Designing an antibody Fv against a DUF6922 domain-containing protein

The target was a DUF6922 domain-containing protein from Candidatus Woesebacteria: MSNKQFPSGLQAVLWSKNLNDLDTDKDKNYIINQVLAFGFLEHLQWLFKTYPKEVVKKTFLNNPIRTYSVKSLDFIKLILFGKKQVDLDEKKYVQHSL

The starting Fv, numbered sequentially along each chain, was: VH: QVQLVQSGAEVKKPGASVKVSCKASGFTIIFDYIHWVRQAPGQRLEWMGWIDIIRDDTIYDAKFQGRVTITRDTSASTAYMELSSLRSEDTAVYYCARAYSLDVGLDVWGQGTLVTVSS VL: DIVMTQSPDSLAVSLGERATINCKSSQSLYDDDLDYDGLAWYQQKPGQPPKLLIYWDSNRASGVPDRFSGSGSGTDFTLTISSLQAEDVAVYYCKQDGSYSTFGGGTKVEIK

Folding the sequences together gives this model.
């Protein structure tokens, strides 16, 4: 019944919901944020194939989550903006644990 | 170290097609857009279209719609531009150029490929 | 389709003097989601590919001298060379950025 467009390897990144219950339109914010924060190269390739880059960038900017390491945030900034030096409130993105 | 290296000059007869290649060196283009821009001798720059490499999604200027085809081979880090039904006014230097997003300028340019269309 | 109109077509300026190039778009280039204008400027010398000078209307690309500045908003944009140098003799193009792109007609800058 569901449109089977999710590689099974994404379940490890999209852990809050079964892949069979995900919808690329309805769950866009969750999918984009999780894959940007935790995805490997293969997951990122799937993400940018699934959504136009401008949609991914808009979601990243408008729906920040505090899940990135400093290094992973720098990598995603390079992909989305071509540089690490971006006018961005990084406190909304970088996670500090204990 | 980032370069776009294009295929060599071509001489074509009217009615033929030409296919120009654009290979990325020193980086991957998979997350990028490749644009094609031409310039006839002594004339202005003329945008032809772009390809979103990973999505294989293309947009063409209306002037070239129906005659231009932009493709890519992601494993070869290469984009291609094919122009069909060539005429003398298609004689130009053809450039490829990279943008990492649609909202920014073209920051890496190929060296250009001269295509000459003559009888 | 967005039409980009540059003026003047050519410009002669004495060494060390200010050069001003105008570019007008038929529609606003402002992106209210990202709060910038999608306008870039390019320099092209004979026999060379164009070189990006300015993006997002006013941001200098890496390695571009401070004498180059971009300004304007919406539909009206200006490239200024504050003190023209001999190496600045070139044709300058504006370009709108977006789903479709359009170059202006170019402005040739020469030494007076």

All structures and binding effects here are model predictions, and experiments might show otherwise.

Round 1 combined heavy-chain Y33→K in CDR-H1 with R55→W in CDR-H2. Y33 had touched target K53 and hydrogen-bonded to E54, while R55 had lain against target K49, Y51 and P52 and hydrogen-bonded to the backbone of K49 and T50. The predicted effect was strongly negative. No reliable pose emerged. Lysine may have been repelled by target K53, and tryptophan probably could not reproduce arginine's backbone bonds.

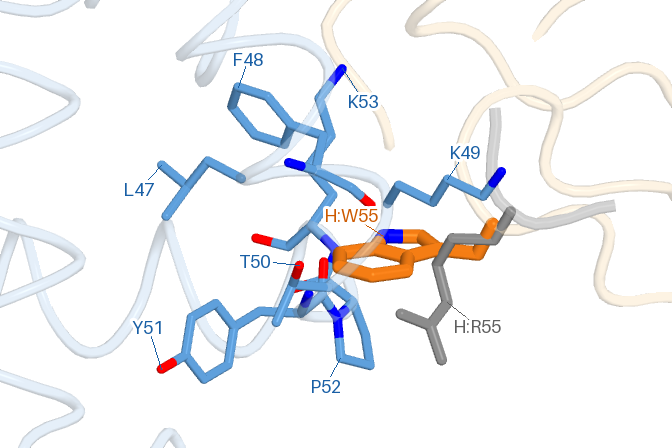
Heavy-chain R55→W near target K49 to P52, overlaid on the earlier pose, with the old side chain gray, the new one orange and target residues blue. The close-ups each come from a single predicted structure, whose polar contacts are dashed; the description keeps to bonds found in a majority of the models.

Round 2 tried heavy-chain F31→Q and I54→Y. F31, in CDR-H1, had contacted target L41, L44, Q45, F48 and I79, and I54, in CDR-H2, had touched target Q45, F48 and K49. The variant underperformed badly in silico and could not be placed with confidence. A polar amide probably suited this largely hydrophobic patch poorly, and tyrosine may have crowded it.

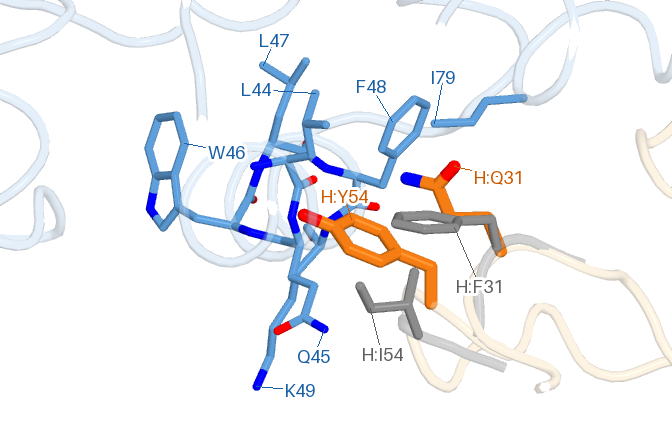
Heavy-chain F31→Q and I54→Y near target Q45, F48 and K49, overlaid on the earlier pose.

Round 3 paired heavy-chain Y100→F in CDR-H3 with light-chain A61→E in CDR-L2. Y100 had touched target F81 and G82, hydrogen-bonding to the F81 backbone and, through its own backbone, to target K53. A61 had no lasting contact. Predicted affinity increased, and this became the parent sequence. F100 lost the bond to target F81 but reached I79 and L80, while E61 made no stable contact. Wider packing or added negative charge near a lysine-rich surface could have helped.

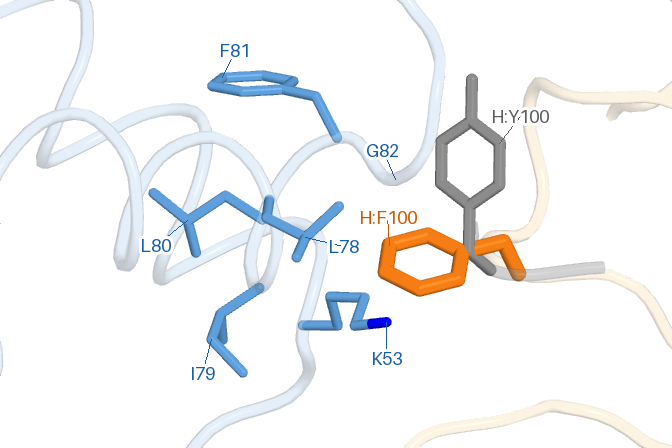
Heavy-chain Y100→F beside target K53 and I79 to G82.

Round 4 made heavy-chain F100→Y and light-chain S99→I in CDR-L3. F100 had rested along target I79 to G82, whereas S99 was not engaged. The pair was predicted to destabilize the complex and was dropped. Tyrosine regained its bond to the target F81 backbone but lost I79, and light-chain Y55 traded contact with target K84 for a bond to K83. I99 remained unengaged, though an indirect cost from it could not be excluded.

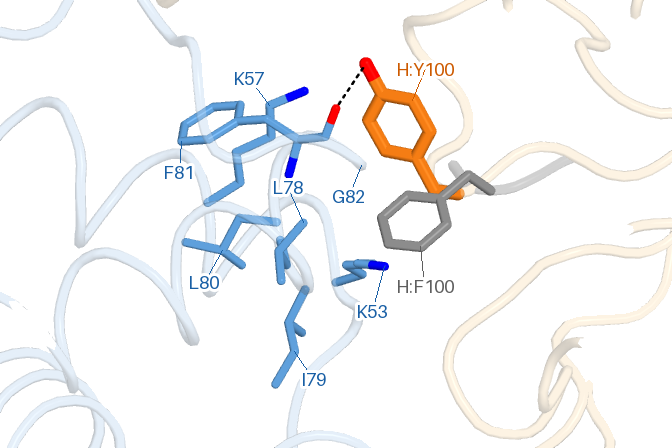
Heavy-chain F100→Y beside target K53 and I79 to G82.

Round 5 introduced heavy-chain I30→L and light-chain Y36→K, each in its chain's first CDR. I30 had only grazed target Q45, and Y36 had no regular contact. This variant outperformed the parent sequence in silico and replaced it. L30 settled against target Q45, while K36 formed no lasting contact. Leucine, which branches farther from the backbone, may have fitted the helix surface better, though neither swap was tested alone.

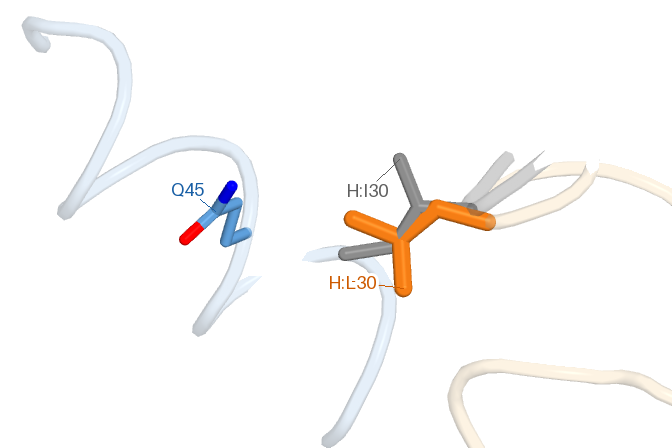
Heavy-chain I30→L beside target Q45.

Round 6 joined heavy-chain F31→L to Y55→R in the light-chain framework. F31 had touched target Q45 and F48, and Y55 had leaned on target K84. Predicted affinity decreased sharply. The pose shifted, L31 lost target Q45, R55 found no partner, and heavy-chain Y33 separated from target E54. Leucine probably covered too little of the patch, and arginine may have been repelled by target K84.

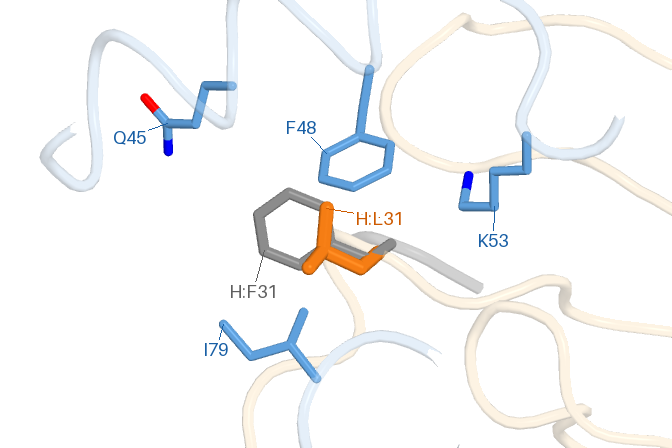
Heavy-chain F31→L among target Q45, F48, K53 and I79.

Round 7 tested heavy-chain L30→P and R55→W. L30 had contacted target Q45, and R55 had lain along target K49, Y51 and P52. The predicted effect was severely negative, with no dependable pose. Proline may have distorted CDR-H1, but the swap shared with round 1 also cast suspicion on a rigid, bulky ring at heavy-chain position 55.

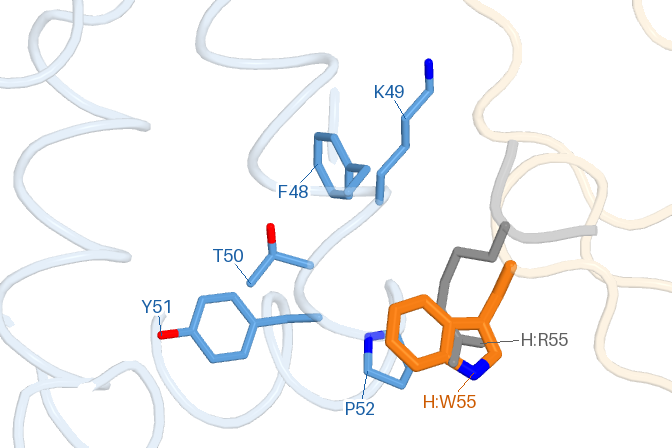
Heavy-chain R55→W beside target F48 to P52.

Round 8 made light-chain Y30→F and G38→V at CDR-L1 positions that had no persistent target contact. Predicted affinity was essentially unchanged, and the parent sequence stayed. Neither new side chain engaged the target, so the added hydrophobicity apparently had nothing to act on.

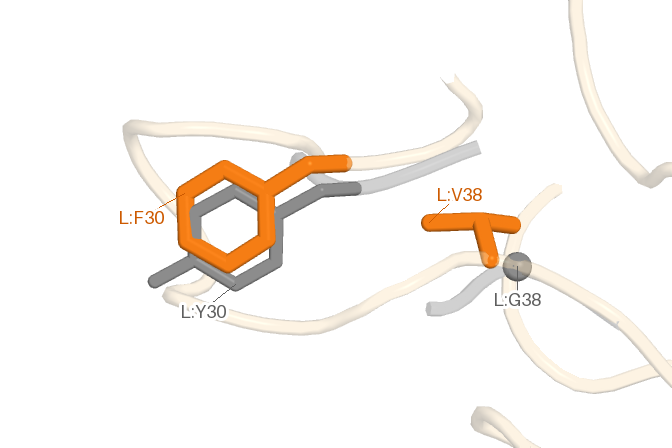
Light-chain Y30→F and G38→V, with no target residue near enough to draw.

Round 9 combined heavy-chain R55→I with light-chain E61→A. R55 had contacted target K49, Y51 and P52, and in the current parent sequence E61 formed a salt bridge with target K84. The swaps were predicted to destabilize the complex greatly, and the pose became uncertain. Beyond any cost of removing the salt bridge, isoleucine probably lacked the reach and hydrogen-bond donors that let arginine engage the end of a target helix.

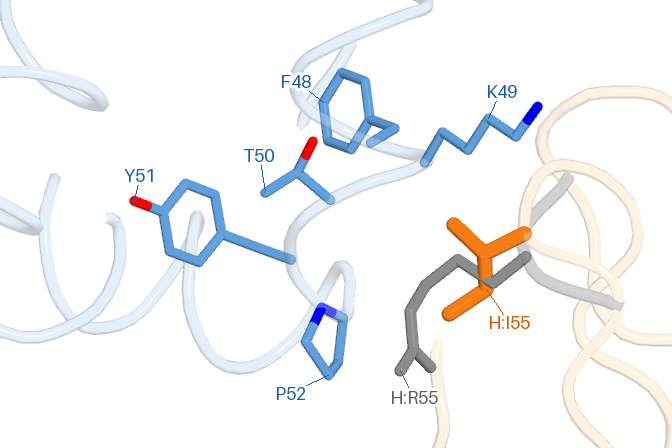
Heavy-chain R55→I near target F48 to P52, overlaid on the earlier pose.

Round 10 tried heavy-chain L102→E in CDR-H3 and light-chain Y55→F. L102 had touched target E54 and bonded to it through its backbone, while Y55 had contacted target K84. The design fell far below the parent sequence in silico. F55 kept its contact, but E102 placed a negative charge beside target E54, and both its backbone bond and the bond from heavy-chain Y33 disappeared. Charge repulsion was the likelier cause.

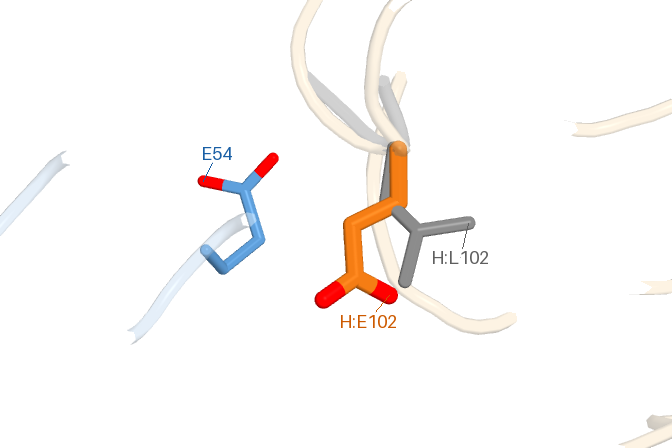
Heavy-chain L102→E beside target E54.

Round 11 paired heavy-chain S101→W in CDR-H3 with light-chain D33→S in CDR-L1. S101 had hydrogen-bonded to target K57, and D33 had formed a salt bridge with target K58 and a hydrogen bond with N62. Predicted affinity decreased. W101 spread across target F48, K53, V56, K57 and L80, while S33 kept target N62 and touched L61 but lost K58. Heavy-chain F31 lost its backbone bond to target K53, and heavy-chain Y33 lost target E54, suggesting that the large ring displaced its neighbors.

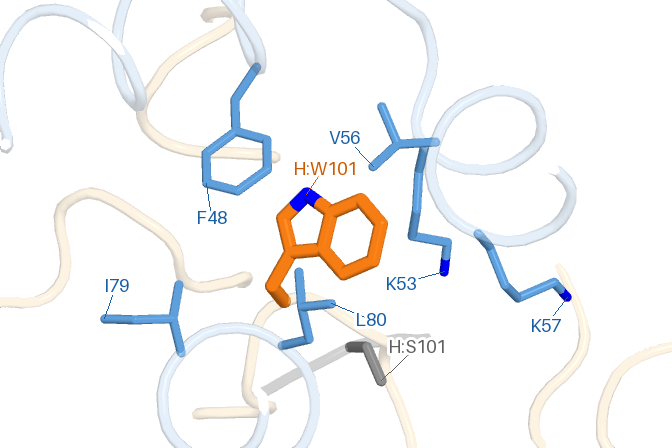
Heavy-chain S101→W among target F48, K53, V56, K57 and L80, with the old binder overlaid on the new pose.

Round 12 introduced heavy-chain V104→E in CDR-H3 and light-chain E61→Y. V104 had touched target K84, the salt-bridge partner of E61. The predicted effect was negative. E104 formed salt bridges with target K57 and K84, while Y61 made no lasting contact. The new ion pairs may not have repaid the cost of stripping water from a carboxylate, although the light-chain swap could also have contributed.

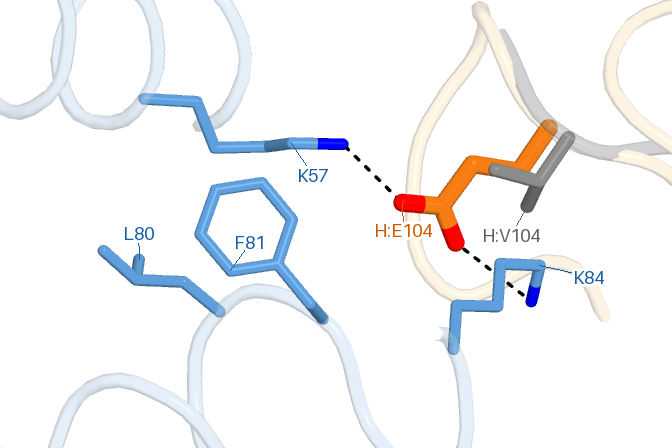
Heavy-chain V104→E near target K57, F81 and K84.

Round 13 made light-chain D33→I and E61→Q, replacing the salt-bridge partners of target K58 and K84, respectively. D33 had also bonded to target N62. The variant roughly matched the parent sequence in silico and was not adopted. I33 lay against target K58, L61 and N62, Q61 was unengaged, and several other contacts with target K84 vanished. Either these salt bridges were worth little or the new packing offset their loss.

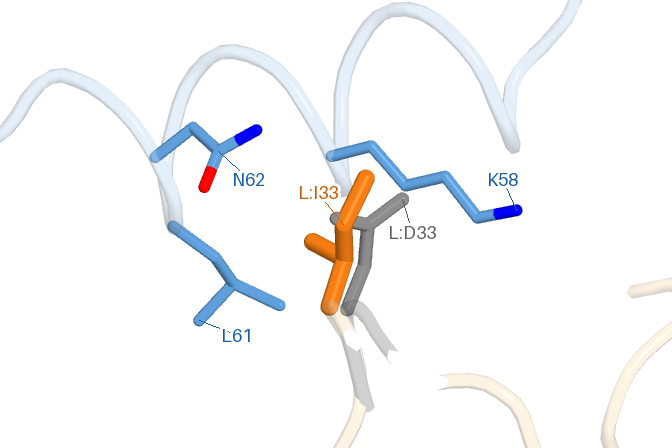
Light-chain D33→I beside target K58, L61 and N62.

Round 14 combined heavy-chain F100→Y and V104→T. F100 had contacted target I79 to G82, and V104 had touched target K84. The pair was predicted to stabilize the complex and became the parent sequence. Y100 retained target F81, G82 and the backbone bond to K53, and T104 touched target F81 as well as K84. Heavy-chain F31 gained target L41, L44 and I79, although light-chain D33 lost its salt bridge. Since tyrosine had accompanied a decline in round 4, its value may have depended on context, with threonine perhaps helping to seat the loop.

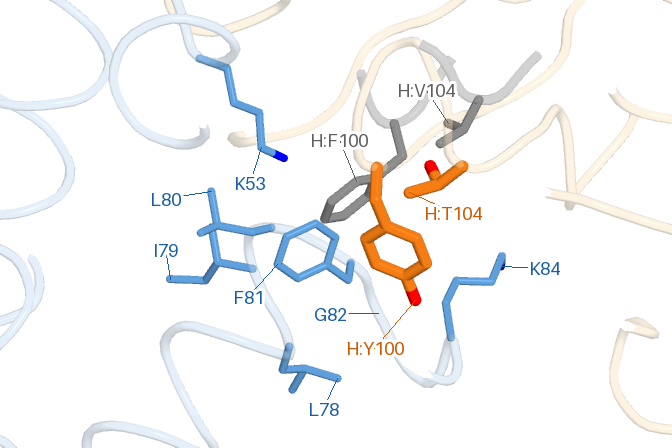
Heavy-chain F100→Y and V104→T near target K53, F81, G82 and K84.

Round 15 tested heavy-chain F31→L with light-chain L34→R in CDR-L1. F31 had covered target L41, L44, Q45, F48 and I79, and L34 had rested on target L61 and F81. Predicted affinity decreased steeply. Of its predecessor's packing partners, L31 held only target F48 and I79, and R34 merely brushed target E54. The loss of hydrophobic packing in both places was the likely reason.

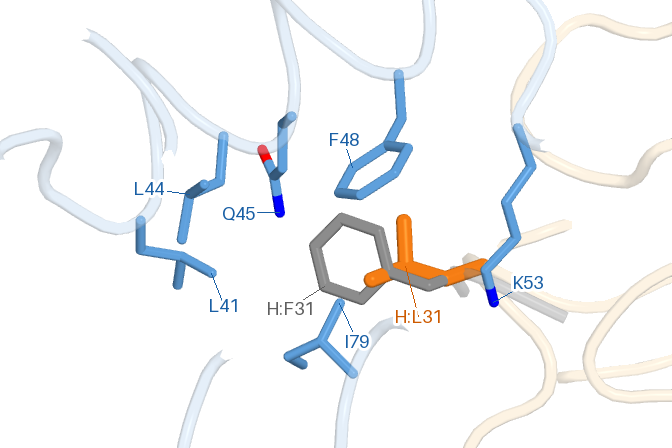
Heavy-chain F31→L among target L41, L44, Q45, F48 and I79.

Round 16 paired heavy-chain D52→W in CDR-H2 with heavy-chain T104→Q. D52 had made only marginal contact with target K53, and T104 had touched target F81 and K84. The variant underperformed by a wide margin in silico and gave no trustworthy pose. Both swaps added bulk, so crowding was plausible, but no contacts were available to confirm it.

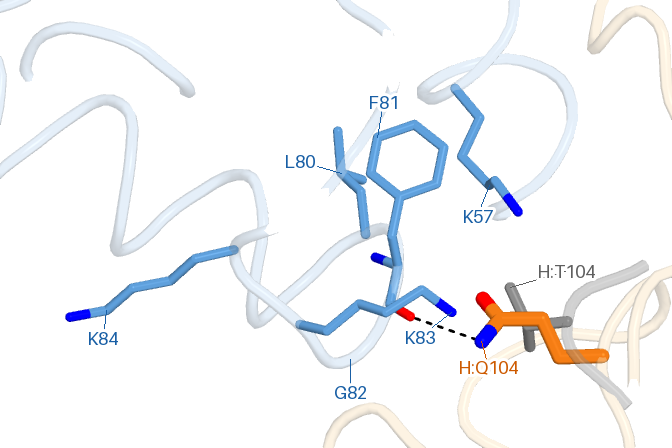
Heavy-chain T104→Q near target K57, F81 and K84.

The best design came from round 14 and carried heavy-chain I30→L and V104→T with light-chain Y36→K and A61→E, heavy-chain position 100 having returned to tyrosine. It far outperformed the starting Fv in silico, with a confidently modelled interface.

Its sequence was: VH: QVQLVQSGAEVKKPGASVKVSCKASGFTILFDYIHWVRQAPGQRLEWMGWIDIIRDDTIYDAKFQGRVTITRDTSASTAYMELSSLRSEDTAVYYCARAYSLDTGLDVWGQGTLVTVSS VL: DIVMTQSPDSLAVSLGERATINCKSSQSLYDDDLDKDGLAWYQQKPGQPPKLLIYWDSNRESGVPDRFSGSGSGTDFTLTISSLQAEDVAVYYCKQDGSYSTFGGGTKVEIK

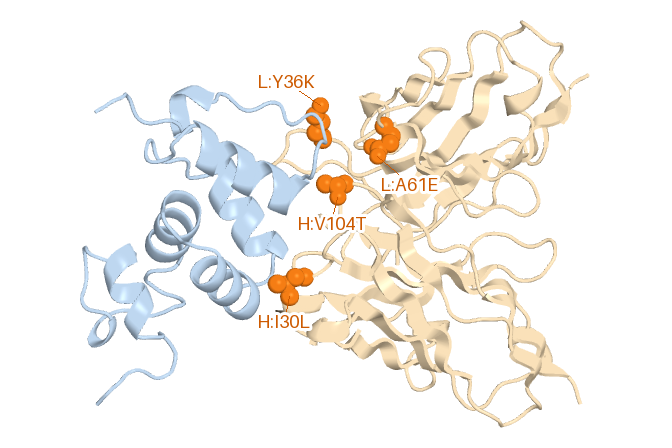
The final complex, with the target pale blue, the binder pale orange and side chains that differ from the start as orange spheres.

Within the limits of paired swaps, the predictions favored phenylalanine at heavy-chain 31 on the target patch of L41, L44, F48 and I79, flanked by aliphatic side chains at heavy-chain 30 and 54. They favored arginine at heavy-chain 55 against target K49 to P52, and tyrosine at heavy-chain 33 bonding to target E54. In CDR-H3, the preferred residues were an aromatic at 100 beside target F81, a small serine at 101, an uncharged leucine at 102 and a compact threonine at 104. Light-chain L34 covered target L61 and F81, and an aromatic at light-chain 55 met target K84.

Acidic residues, including heavy-chain D103 and D107 and light-chain E61, complemented target K57 and K84, but extra salt bridges did not guarantee a predicted gain. The predictions argued against shrinking heavy-chain F31, replacing heavy-chain R55 with a hydrophobic residue, adding bulk at heavy-chain 52, 101 or 104, and placing like charges beside target E54 or K84.